# Reading a Helical Minibinder Against a Bacterial Transcriptional Regulator

The target is the anaerobic benzoate catabolism transcriptional regulator, a bacterial protein; the chain used here may be one domain of it.

Target sequence: MARVTALQHFGTVIRERREELRLTQEELAGQTGFDRTYISLIERGRRNLSLLNICKFAVALRTTPSALLKGVPYGADSD

Starting binder, a 79-residue minibinder: SNPPEQRLPEEAQQDALVLMMKAFVDAVEASGGPIPAVDRIAAESEARLAEIAPLFSDEVQRNFRLLIEYIRAERRAAQ

Backbone model:
Amino acid sequence: MARVTALQHFGTVIRERREELRLTQEELAGQTGFDRTYISLIERGRRNLSLLNICKFAVALRTTPSALLKGVPYGADSD
Amino acid sequence: SNPPEQRLPEEAQQDALVLMMKAFVDAVEASGGPIPAVDRIAAESEARLAEIAPLFSDEVQRNFRLLIEYIRAERRAAQ
């Protein structure tokens, strides 16, 4: 059984918030200053995380770094 | 006595970073957020990081500490 990592869960939180705001990946890229490929990699949990990047996502997604991290479940097996 | 030089794989380090950041944020929220509690939780989180520091690159350790300081500053501004 494939285990979902915390980074993958964080990427899912980013994607869900983006979709809640009705933003495309390209629109989020324009608001964060990242390219769309980076947005896609983050949402799939395949890119390194840094404070600066978390803050840029939070601003563009009209939320806080705290709120984004709060949405991540503990471990791959937590409900 | 030399500390262990064994680091986790990069993906595991990023996964652990997300979980450590989430644990910090959840603890701050559970405390209600008064500055003395946030400062104590931050000190505890940094002490835990110091115990396991050889498992992480300097960059991951720095990102965790920077997020702690960002959240502390955010809570101070909200008080």

The site on the target combines helical residues (A6, L7, F10, L51, I54, C55, P65, S66, L69 and K70) with loop residues (T5, N48, L49, S50, V72, P73 and Y74). Much of it is nonpolar, but K70 brings a positive charge, and exposed backbone in the loops offers hydrogen bonds.

The starting binder meets this site with helices 1 and 3. In helix 1, Q14 and D15 hydrogen-bond to target backbone, V18 and V25 pack on nonpolar residues, K22 reaches the backbone of K70 and V72, and E29 forms a salt bridge with K70. In helix 3, N63 bonds to the backbone of L49, while L66, L67 and Y70 cover L51 and its neighbors.

Both the structures and the effects on binding described here are computed, not measured in an experiment, so whether any of these designs really binds is unknown. Each step changes the running best, meaning the best design so far, which at first is the starting binder.

## 1. Position 67

This step makes one substitution in helix 3, L to F at position 67. What it does to predicted binding is strengthen it, by a large margin, and F67 is carried forward.

Before the change, L67 packs on the target's L51 and L69. Afterward F67 keeps only L69, nearby L66 loses its packing on L51, and L19 in helix 1 gains contact with Y74. The contact list does not grow, so it explains little; a larger, aromatic side chain may simply suit L69 better.

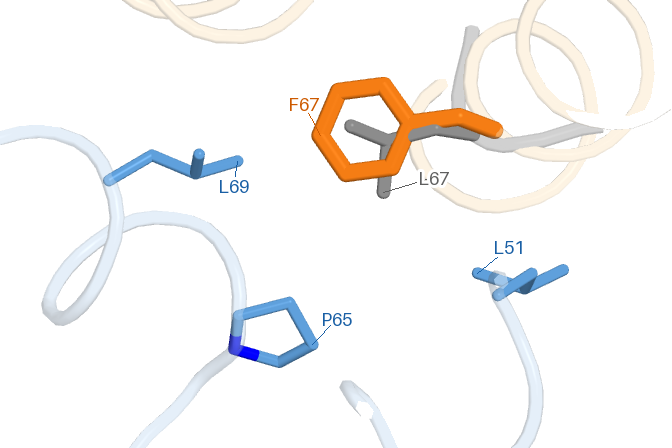
L to F at position 67, with the old side chain in gray, the new one in orange, and target residues L51, P65 and L69 in blue. Here and below, any dashes link polar atoms that lie close in one sampled model; the text counts only contacts that most of the models share.

## 2. Positions 29 and 67

Two substitutions come together: E to Q at position 29 in helix 1, and F to E at position 67 in helix 3. The result is a large predicted loss of affinity, and the running best stands.

In the running best, E29 packs on K70 and forms a salt bridge with it, while F67 packs on L69. With both changed, the model no longer settles on a reliable placement at either position. Q29 has no charge to pair with K70, and E67 sets a charge near a nonpolar leucine; either could plausibly hurt, and this step cannot separate them.

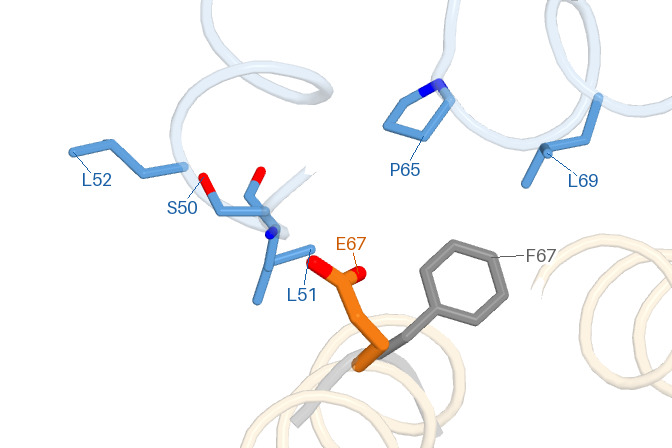
F to E at position 67, laid onto the earlier design's pose, with target residues S50, L51, L52, P65 and L69.

## 3. Positions 15 and 19

Helix 1 takes both substitutions here: D to E at position 15 and L to A at position 19. With them, binding comes out far weaker than for the running best, as predicted, and neither is kept.

D15 packs on T5 and A6 and hydrogen-bonds to the backbone of A6 and L7. L19 packs on A6 and Y74. In the variant, neither contact set is dependably modeled. A19 has much less nonpolar surface to offer, which may contribute, but the share owed to E15 is unknown.

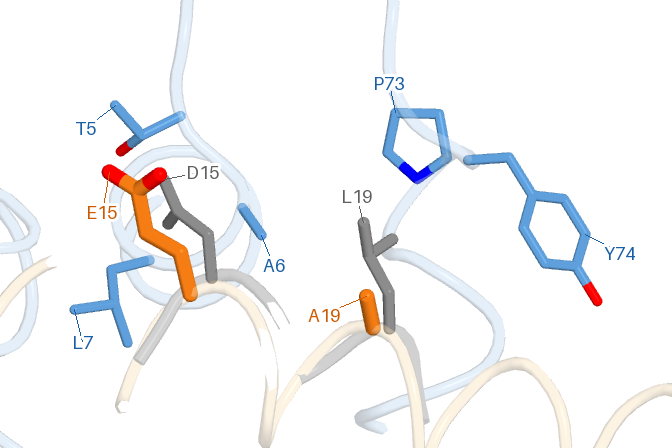
D to E at position 15 and L to A at position 19, with target residues T5, A6, L7, P73 and Y74.

## 4. Positions 10 and 23

This step combines E to M at position 10 with A to S at position 23, both in helix 1. Per the model, the pair probably boosts affinity for the target, and both substitutions join the running best.

E10 hydrogen-bonds to N48 before the change; M10 makes only light contact with it. At position 23, alanine and serine alike merely graze Y74. A hydrogen bond disappears while predicted binding improves, so the contacts do not explain the gain, and it cannot be assigned to either substitution.

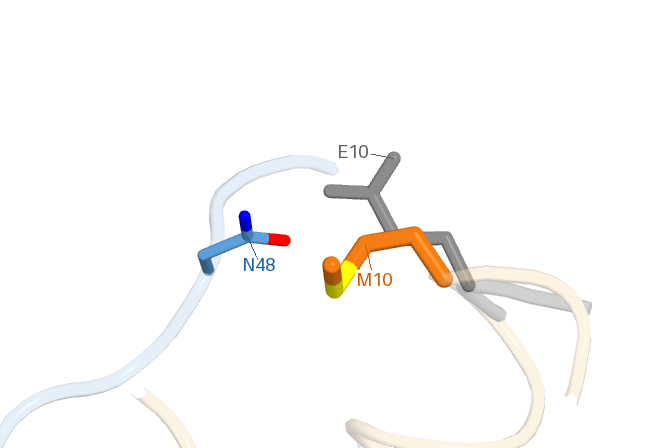
E to M at position 10, with target residue N48.

## 5. Positions 22 and 67

The substitutions are K to Q at position 22 in helix 1 and F to Y at position 67 in helix 3. The modeled complex suggests that this pair, versus the running best, greatly loosens binding to the target. The running best is unchanged.

K22 hydrogen-bonds to the backbone of K70 and V72 and packs on V72, P73 and Y74; F67 packs on L69. None of this survives as a trustworthy arrangement. Q22 is shorter than lysine and uncharged, which may weaken its hold on the loop. Y67 adds a polar hydroxyl beside L69, but its separate effect is untested.

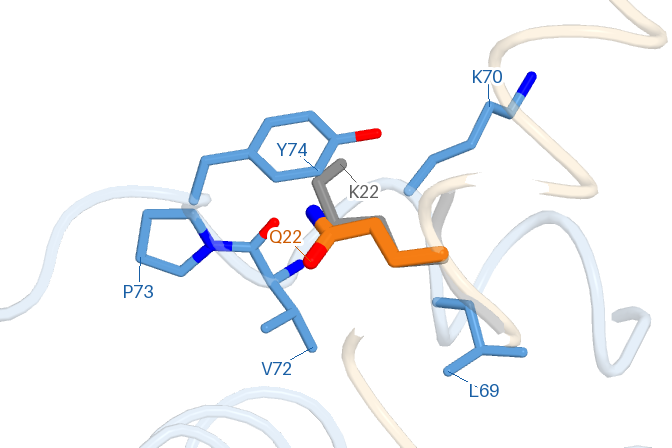
K to Q at position 22, laid onto the earlier design's pose, with target residues L69, K70, V72, P73 and Y74.

## 6. Position 63

A single substitution in helix 3 is made, N to Y at position 63. What it does to predicted binding is weaken it, severely, so N63 stays.

In the running best, N63 packs on S50 and hydrogen-bonds to the backbone of L51. Y63 gives no dependable version of either contact. Tyrosine is much bulkier and lacks asparagine's amide group, a likely reason for the loss. Because this substitution stands alone, the predicted effect belongs to it.

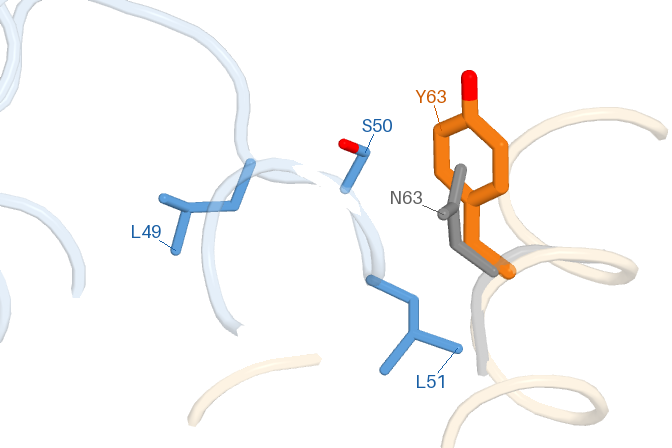
N to Y at position 63, laid onto the earlier design's pose, with target residues L49, S50 and L51.

## 7. Positions 10 and 70

Here M to A at position 10 in helix 1 is paired with Y to R at position 70 in helix 3. The outcome is a large predicted loss of affinity, and both changes are dropped.

M10 only grazes N48, and A10 has no lasting contact with the target. Y70 packs on L51, C55 and P65; R70 keeps L51 and C55 but loses P65, while L66 regains packing on L51. A charged arginine in place of an aromatic ring on this largely nonpolar patch may be costly, though the pairing leaves the cause open.

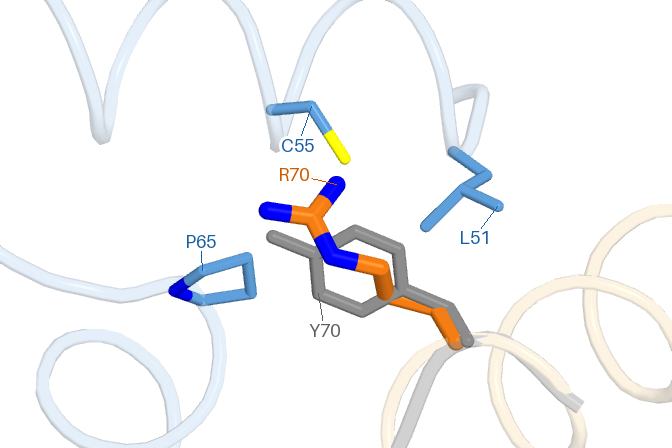
Y to R at position 70, with target residues L51, C55 and P65.

## 8. Position 14

Helix 1 receives one substitution, Q to F at position 14. With it, predicted binding comes out far weaker than for the running best, and Q14 is retained.

Q14 does two jobs: it packs on L7 and N48, and it hydrogen-bonds to the backbone of L49. F14 leaves the model without a firm account of either. Phenylalanine's side chain cannot form the hydrogen bond that glutamine makes, which probably matters here. Added nonpolar surface does not make up for it in the prediction.

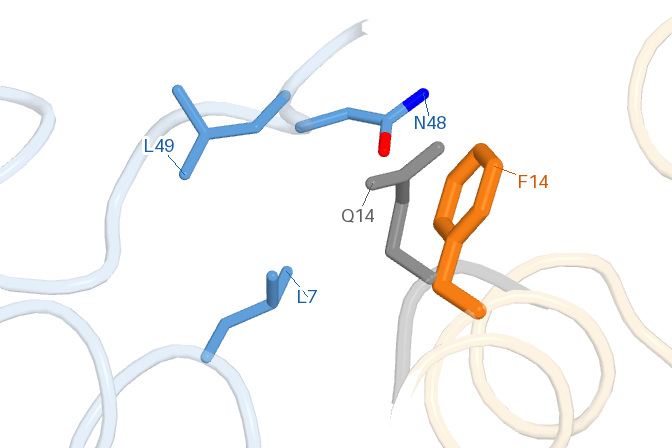
Q to F at position 14, with target residues L7, N48 and L49.

## 9. Positions 19 and 29

Two helix 1 substitutions are made together: L to V at position 19 and E to M at position 29. Per the model, they probably lower affinity for the target, and by a lot. The running best remains in place.

L19 packs on A6, and E29 forms a salt bridge with K70. Neither interaction is reliably reproduced in the variant. M29 cannot supply the negative charge that pairs with K70, a plausible source of trouble. V19 is still nonpolar but smaller than leucine, and its own contribution is hidden by the pairing.

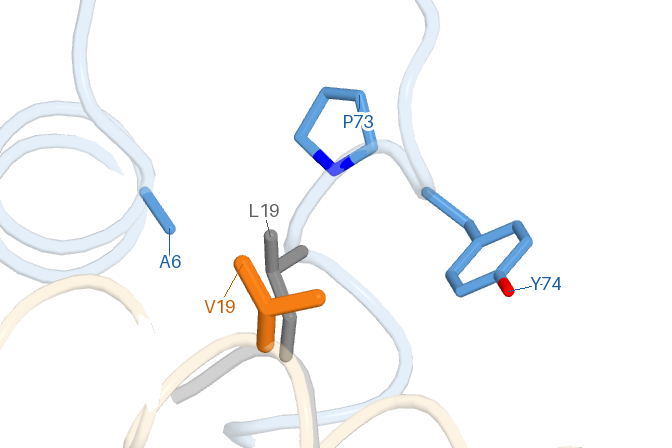
L to V at position 19, with target residues A6, P73 and Y74.

## 10. Position 22

This step changes K to V at position 22 in helix 1, and nothing else. The modeled complex suggests that it greatly loosens binding to the target versus the running best, so K22 stays.

The lysine combines hydrogen bonds to the backbone of K70 and V72 with packing on V72, P73 and Y74. With V22, the binder's placement on this region becomes uncertain. Valine is short and its side chain cannot hydrogen-bond, which likely costs the binder its grip on the loop. No second substitution clouds this result.

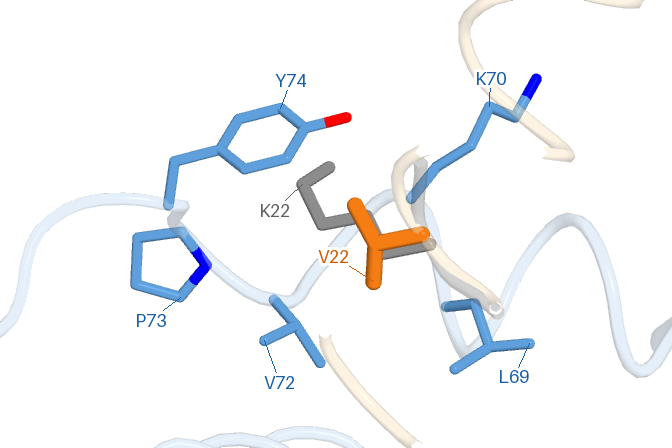
K to V at position 22, laid onto the earlier design's pose, with target residues L69, K70, V72, P73 and Y74.

## 11. Positions 29 and 67

The substitutions are E to R at position 29 in helix 1 and F to L at position 67 in helix 3, the latter restoring the starting residue. What the pair does to predicted binding is weaken it substantially, and neither is adopted.

E29 forms a salt bridge with K70, and F67 packs on L69; the variant has no well-defined equivalent of either. R29 would place one positive charge near another, which probably causes repulsion. L67 was already predicted to be poorer than F67 in the starting design, so both changes may contribute.

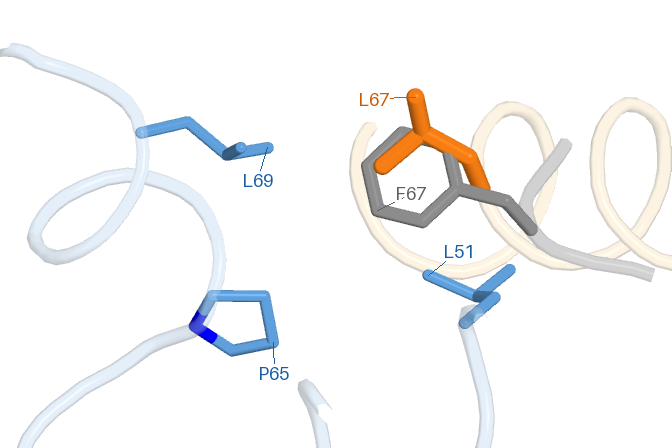
F to L at position 67, with target residues L51, P65 and L69.

## 12. Positions 26 and 56

This step joins D to M at position 26 in helix 1 with F to L at position 56 in a loop. The result is a predicted gain in affinity, and both substitutions are carried forward.

D26 packs on Y74 and hydrogen-bonds to it. M26 gives up that hydrogen bond but packs on both K70 and Y74. Methionine's longer, nonpolar side chain may favor this wider packing. Position 56 has no lasting target contact before or after, though an indirect effect through the binder's own fold cannot be excluded.

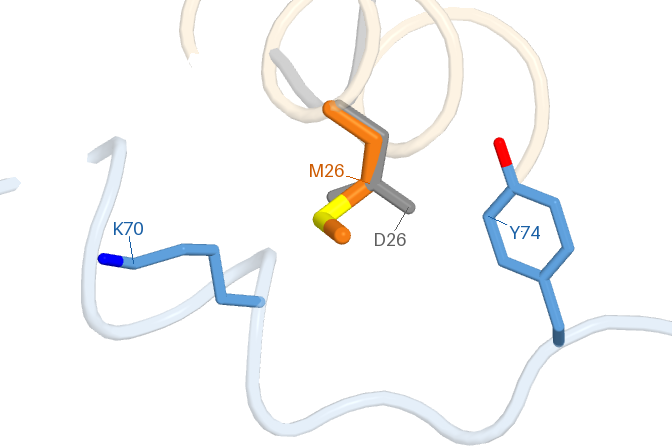
D to M at position 26, with target residues K70 and Y74.

## 13. Position 29

One substitution is made in helix 1, E to W at position 29. With it, binding is predicted to come out far weaker than for the running best, and E29 remains.

E29 packs on K70 and forms a salt bridge with it. W29 has no dependable modeled contact in its place. Tryptophan offers a large aromatic surface but no negative charge, so the loss of charge pairing is a reasonable explanation. Since this change is tested by itself, it shows more directly that the prediction depends on position 29.

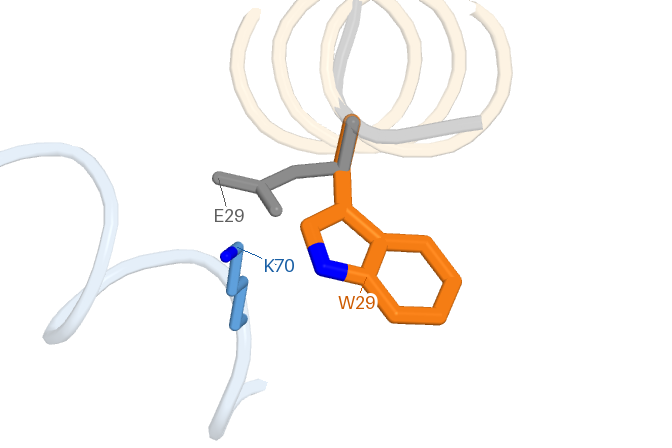
E to W at position 29, with target residue K70.

## 14. Position 15

Again a single helix 1 residue changes, D to A at position 15. Per the model, this probably boosts affinity for the target, and A15 enters the running best.

D15 packs on T5 and A6 and hydrogen-bonds to the backbone of A6 and L7. A15 only skims T5, A6 and L7. Elsewhere, V18 gains packing on F10, while F67 loses packing on L51. The contacts lost at position 15 would suggest the opposite outcome, so the listed interactions do not explain the improvement. The new V18 contact may help, but that is only a possibility.

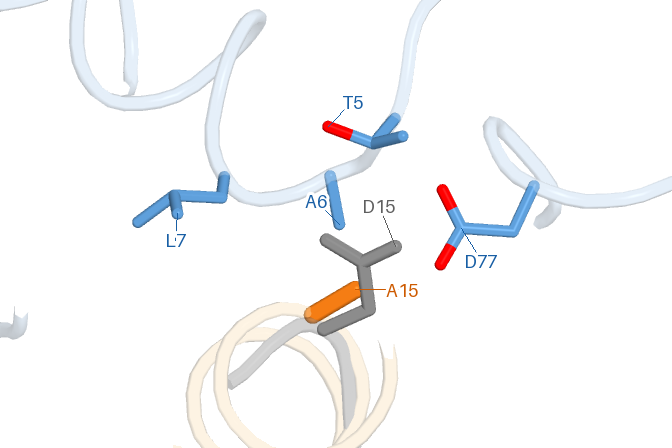
D to A at position 15, with target residues T5, A6, L7 and D77.

## 15. Positions 66 and 71

Helix 3 carries both substitutions, L to E at position 66 and I to T at position 71. The modeled complex suggests that they loosen binding to the target versus the running best. Neither is kept.

L66 packs on L51, whereas E66 has only slight contact with it. I71 lightly touches S66, and T71 loses even that. Exchanging a nonpolar side chain for a charged one against L51 is a likely handicap, but the two changes are not tested separately.

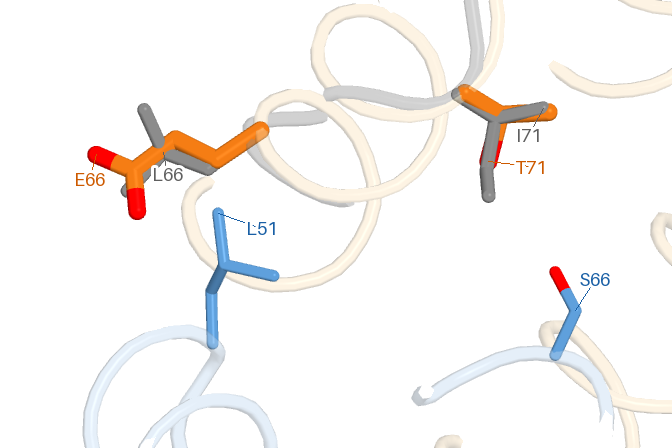
L to E at position 66 and I to T at position 71, with target residues L51 and S66.

## 16. Positions 29 and 63

E to Q at position 29 in helix 1 is combined with N to Y at position 63 in helix 3. The outcome is a large predicted loss of affinity, and the running best holds.

E29 packs on K70 and forms a salt bridge with it; N63 packs on S50 and hydrogen-bonds to the backbone of L51. Both anchors lose their clear definition in the model. Y63 was already predicted to be harmful alone, so it may account for much of this. The neutral Q29 could add to the damage, but its share cannot be read from the pair.

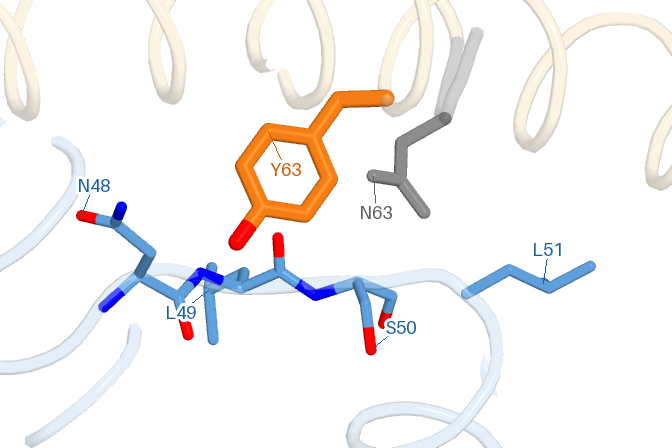
N to Y at position 63, laid onto the earlier design's pose, with target residues N48, L49, S50 and L51.

## 17. Positions 10 and 22

Both substitutions lie in helix 1: M to Y at position 10 and K to M at position 22. What they do to predicted binding is weaken it heavily, and both are set aside.

M10 now packs on N48. K22 hydrogen-bonds to the backbone of K70 and V72 and packs on V72 and Y74. The variant gives no convincing picture of these contacts. M22 is long and nonpolar, but its side chain cannot replace lysine's hydrogen bonds in kind, which may be decisive. The effect of Y10 remains unresolved.

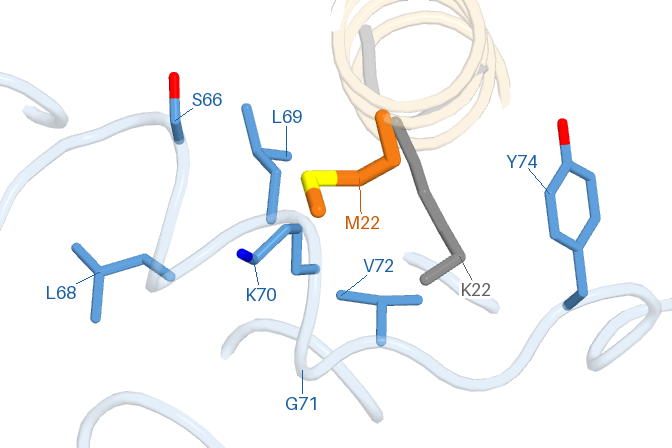
K to M at position 22, laid onto the earlier design's pose, with target residues S66, L68, L69, K70, G71, V72 and Y74.

## 18. Position 63

This step makes one helix 3 substitution, N to Q at position 63. With it, predicted binding comes out about equal to the running best, which is left as it is.

N63 packs on S50 and hydrogen-bonds to the backbone of L51, and Q63 does exactly the same. Glutamine is longer but carries the same kind of amide group, which probably explains why the change is tolerated. The site appears to accept some variation in length here.

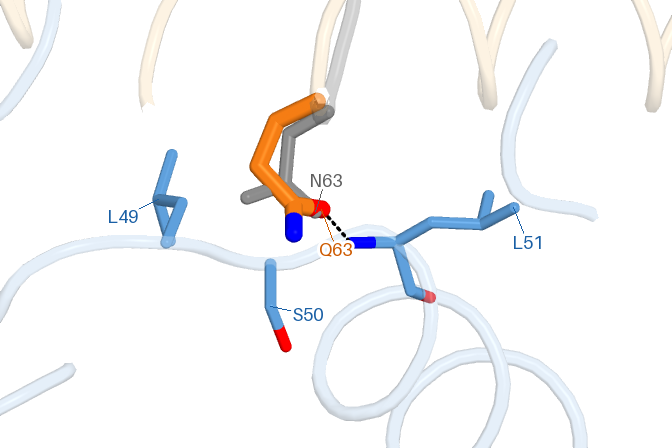
N to Q at position 63, with target residues L49, S50 and L51.

## 19. Position 10

The only substitution is M to F at position 10 in helix 1. Per the model, it probably lowers affinity for the target, and strongly, so M10 is retained.

M10 packs on N48. F10 of the binder packs on R46, R47 and N48, and E59 of the binder gains a hydrogen bond to N48. The contact list becomes longer while predicted binding becomes much poorer. The contacts therefore do not explain the loss, and this is a useful caution against judging a substitution by counting neighbors.

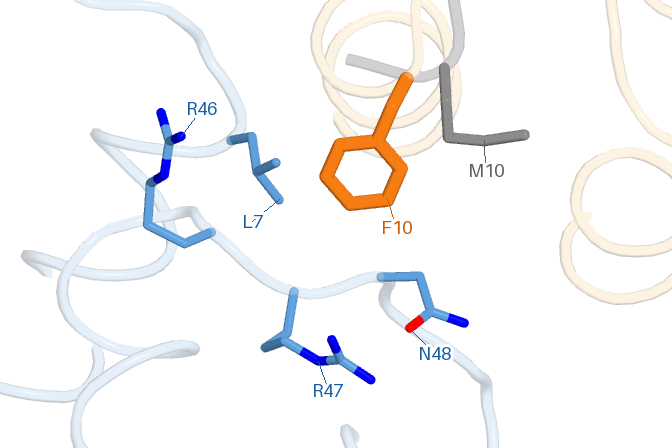
M to F at position 10, with target residues L7, R46, R47 and N48.

## The final design

The overall best is the design reached with D to A at position 15. Compared with the starting binder, it carries M10, A15, S23, M26, L56 and F67, and its predicted binding is far stronger.

Final binder sequence: SNPPEQRLPMEAQQAALVLMMKSFVMAVEASGGPIPAVDRIAAESEARLAEIAPLLSDEVQRNFRLFIEYIRAERRAAQ

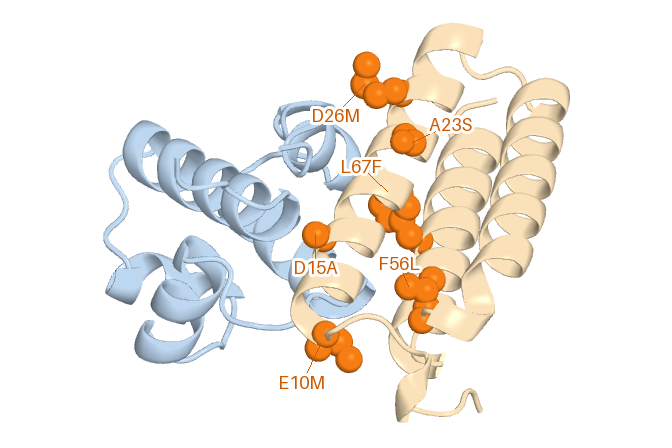
The whole final complex, with the target in pale blue, the binder in pale orange, and side chains that differ from the start shown as orange spheres.

## What this target wants from a binder

The predictions favor a binder whose helix 1 supplies several polar anchors. K22 is the clearest: it holds the backbone of K70 and V72, and valine alone at this position is predicted to be very damaging. Glutamine and methionine also appear in poor variants, though alongside other changes. E29 should keep its negative charge opposite K70; tryptophan fails alone in the predictions, and Q, M and R fail in combinations. Q14 is best left able to reach the backbone of L49.

On helix 3, position 63 favors an amide side chain: N and Q are predicted to be equivalent, while Y is much poorer. Position 67 favors F over L against L69, with E and Y tested only in pairs. L66 and Y70 cover the nonpolar patch around L51, and charged replacements there appear only in weaker combinations, so caution is sensible but the evidence is shared.

Around these anchors, nonpolar packing is favored. V18 covers A6, L7, F10 and V72, L19 covers A6, and M26 reaches K70 and Y74. M26 arrived with L56, so its own benefit is not isolated. The same doubt applies to M10 and S23, although F at position 10 is clearly disfavored. Position 15 favors a small alanine over aspartate, for reasons the contacts leave unclear.

The main things to avoid, according to the predictions, are removing the lysine at 22, losing the negative charge at 29, and placing bulky aromatic residues at 14 or 63. More contacts do not guarantee stronger predicted binding, and fewer do not rule it out.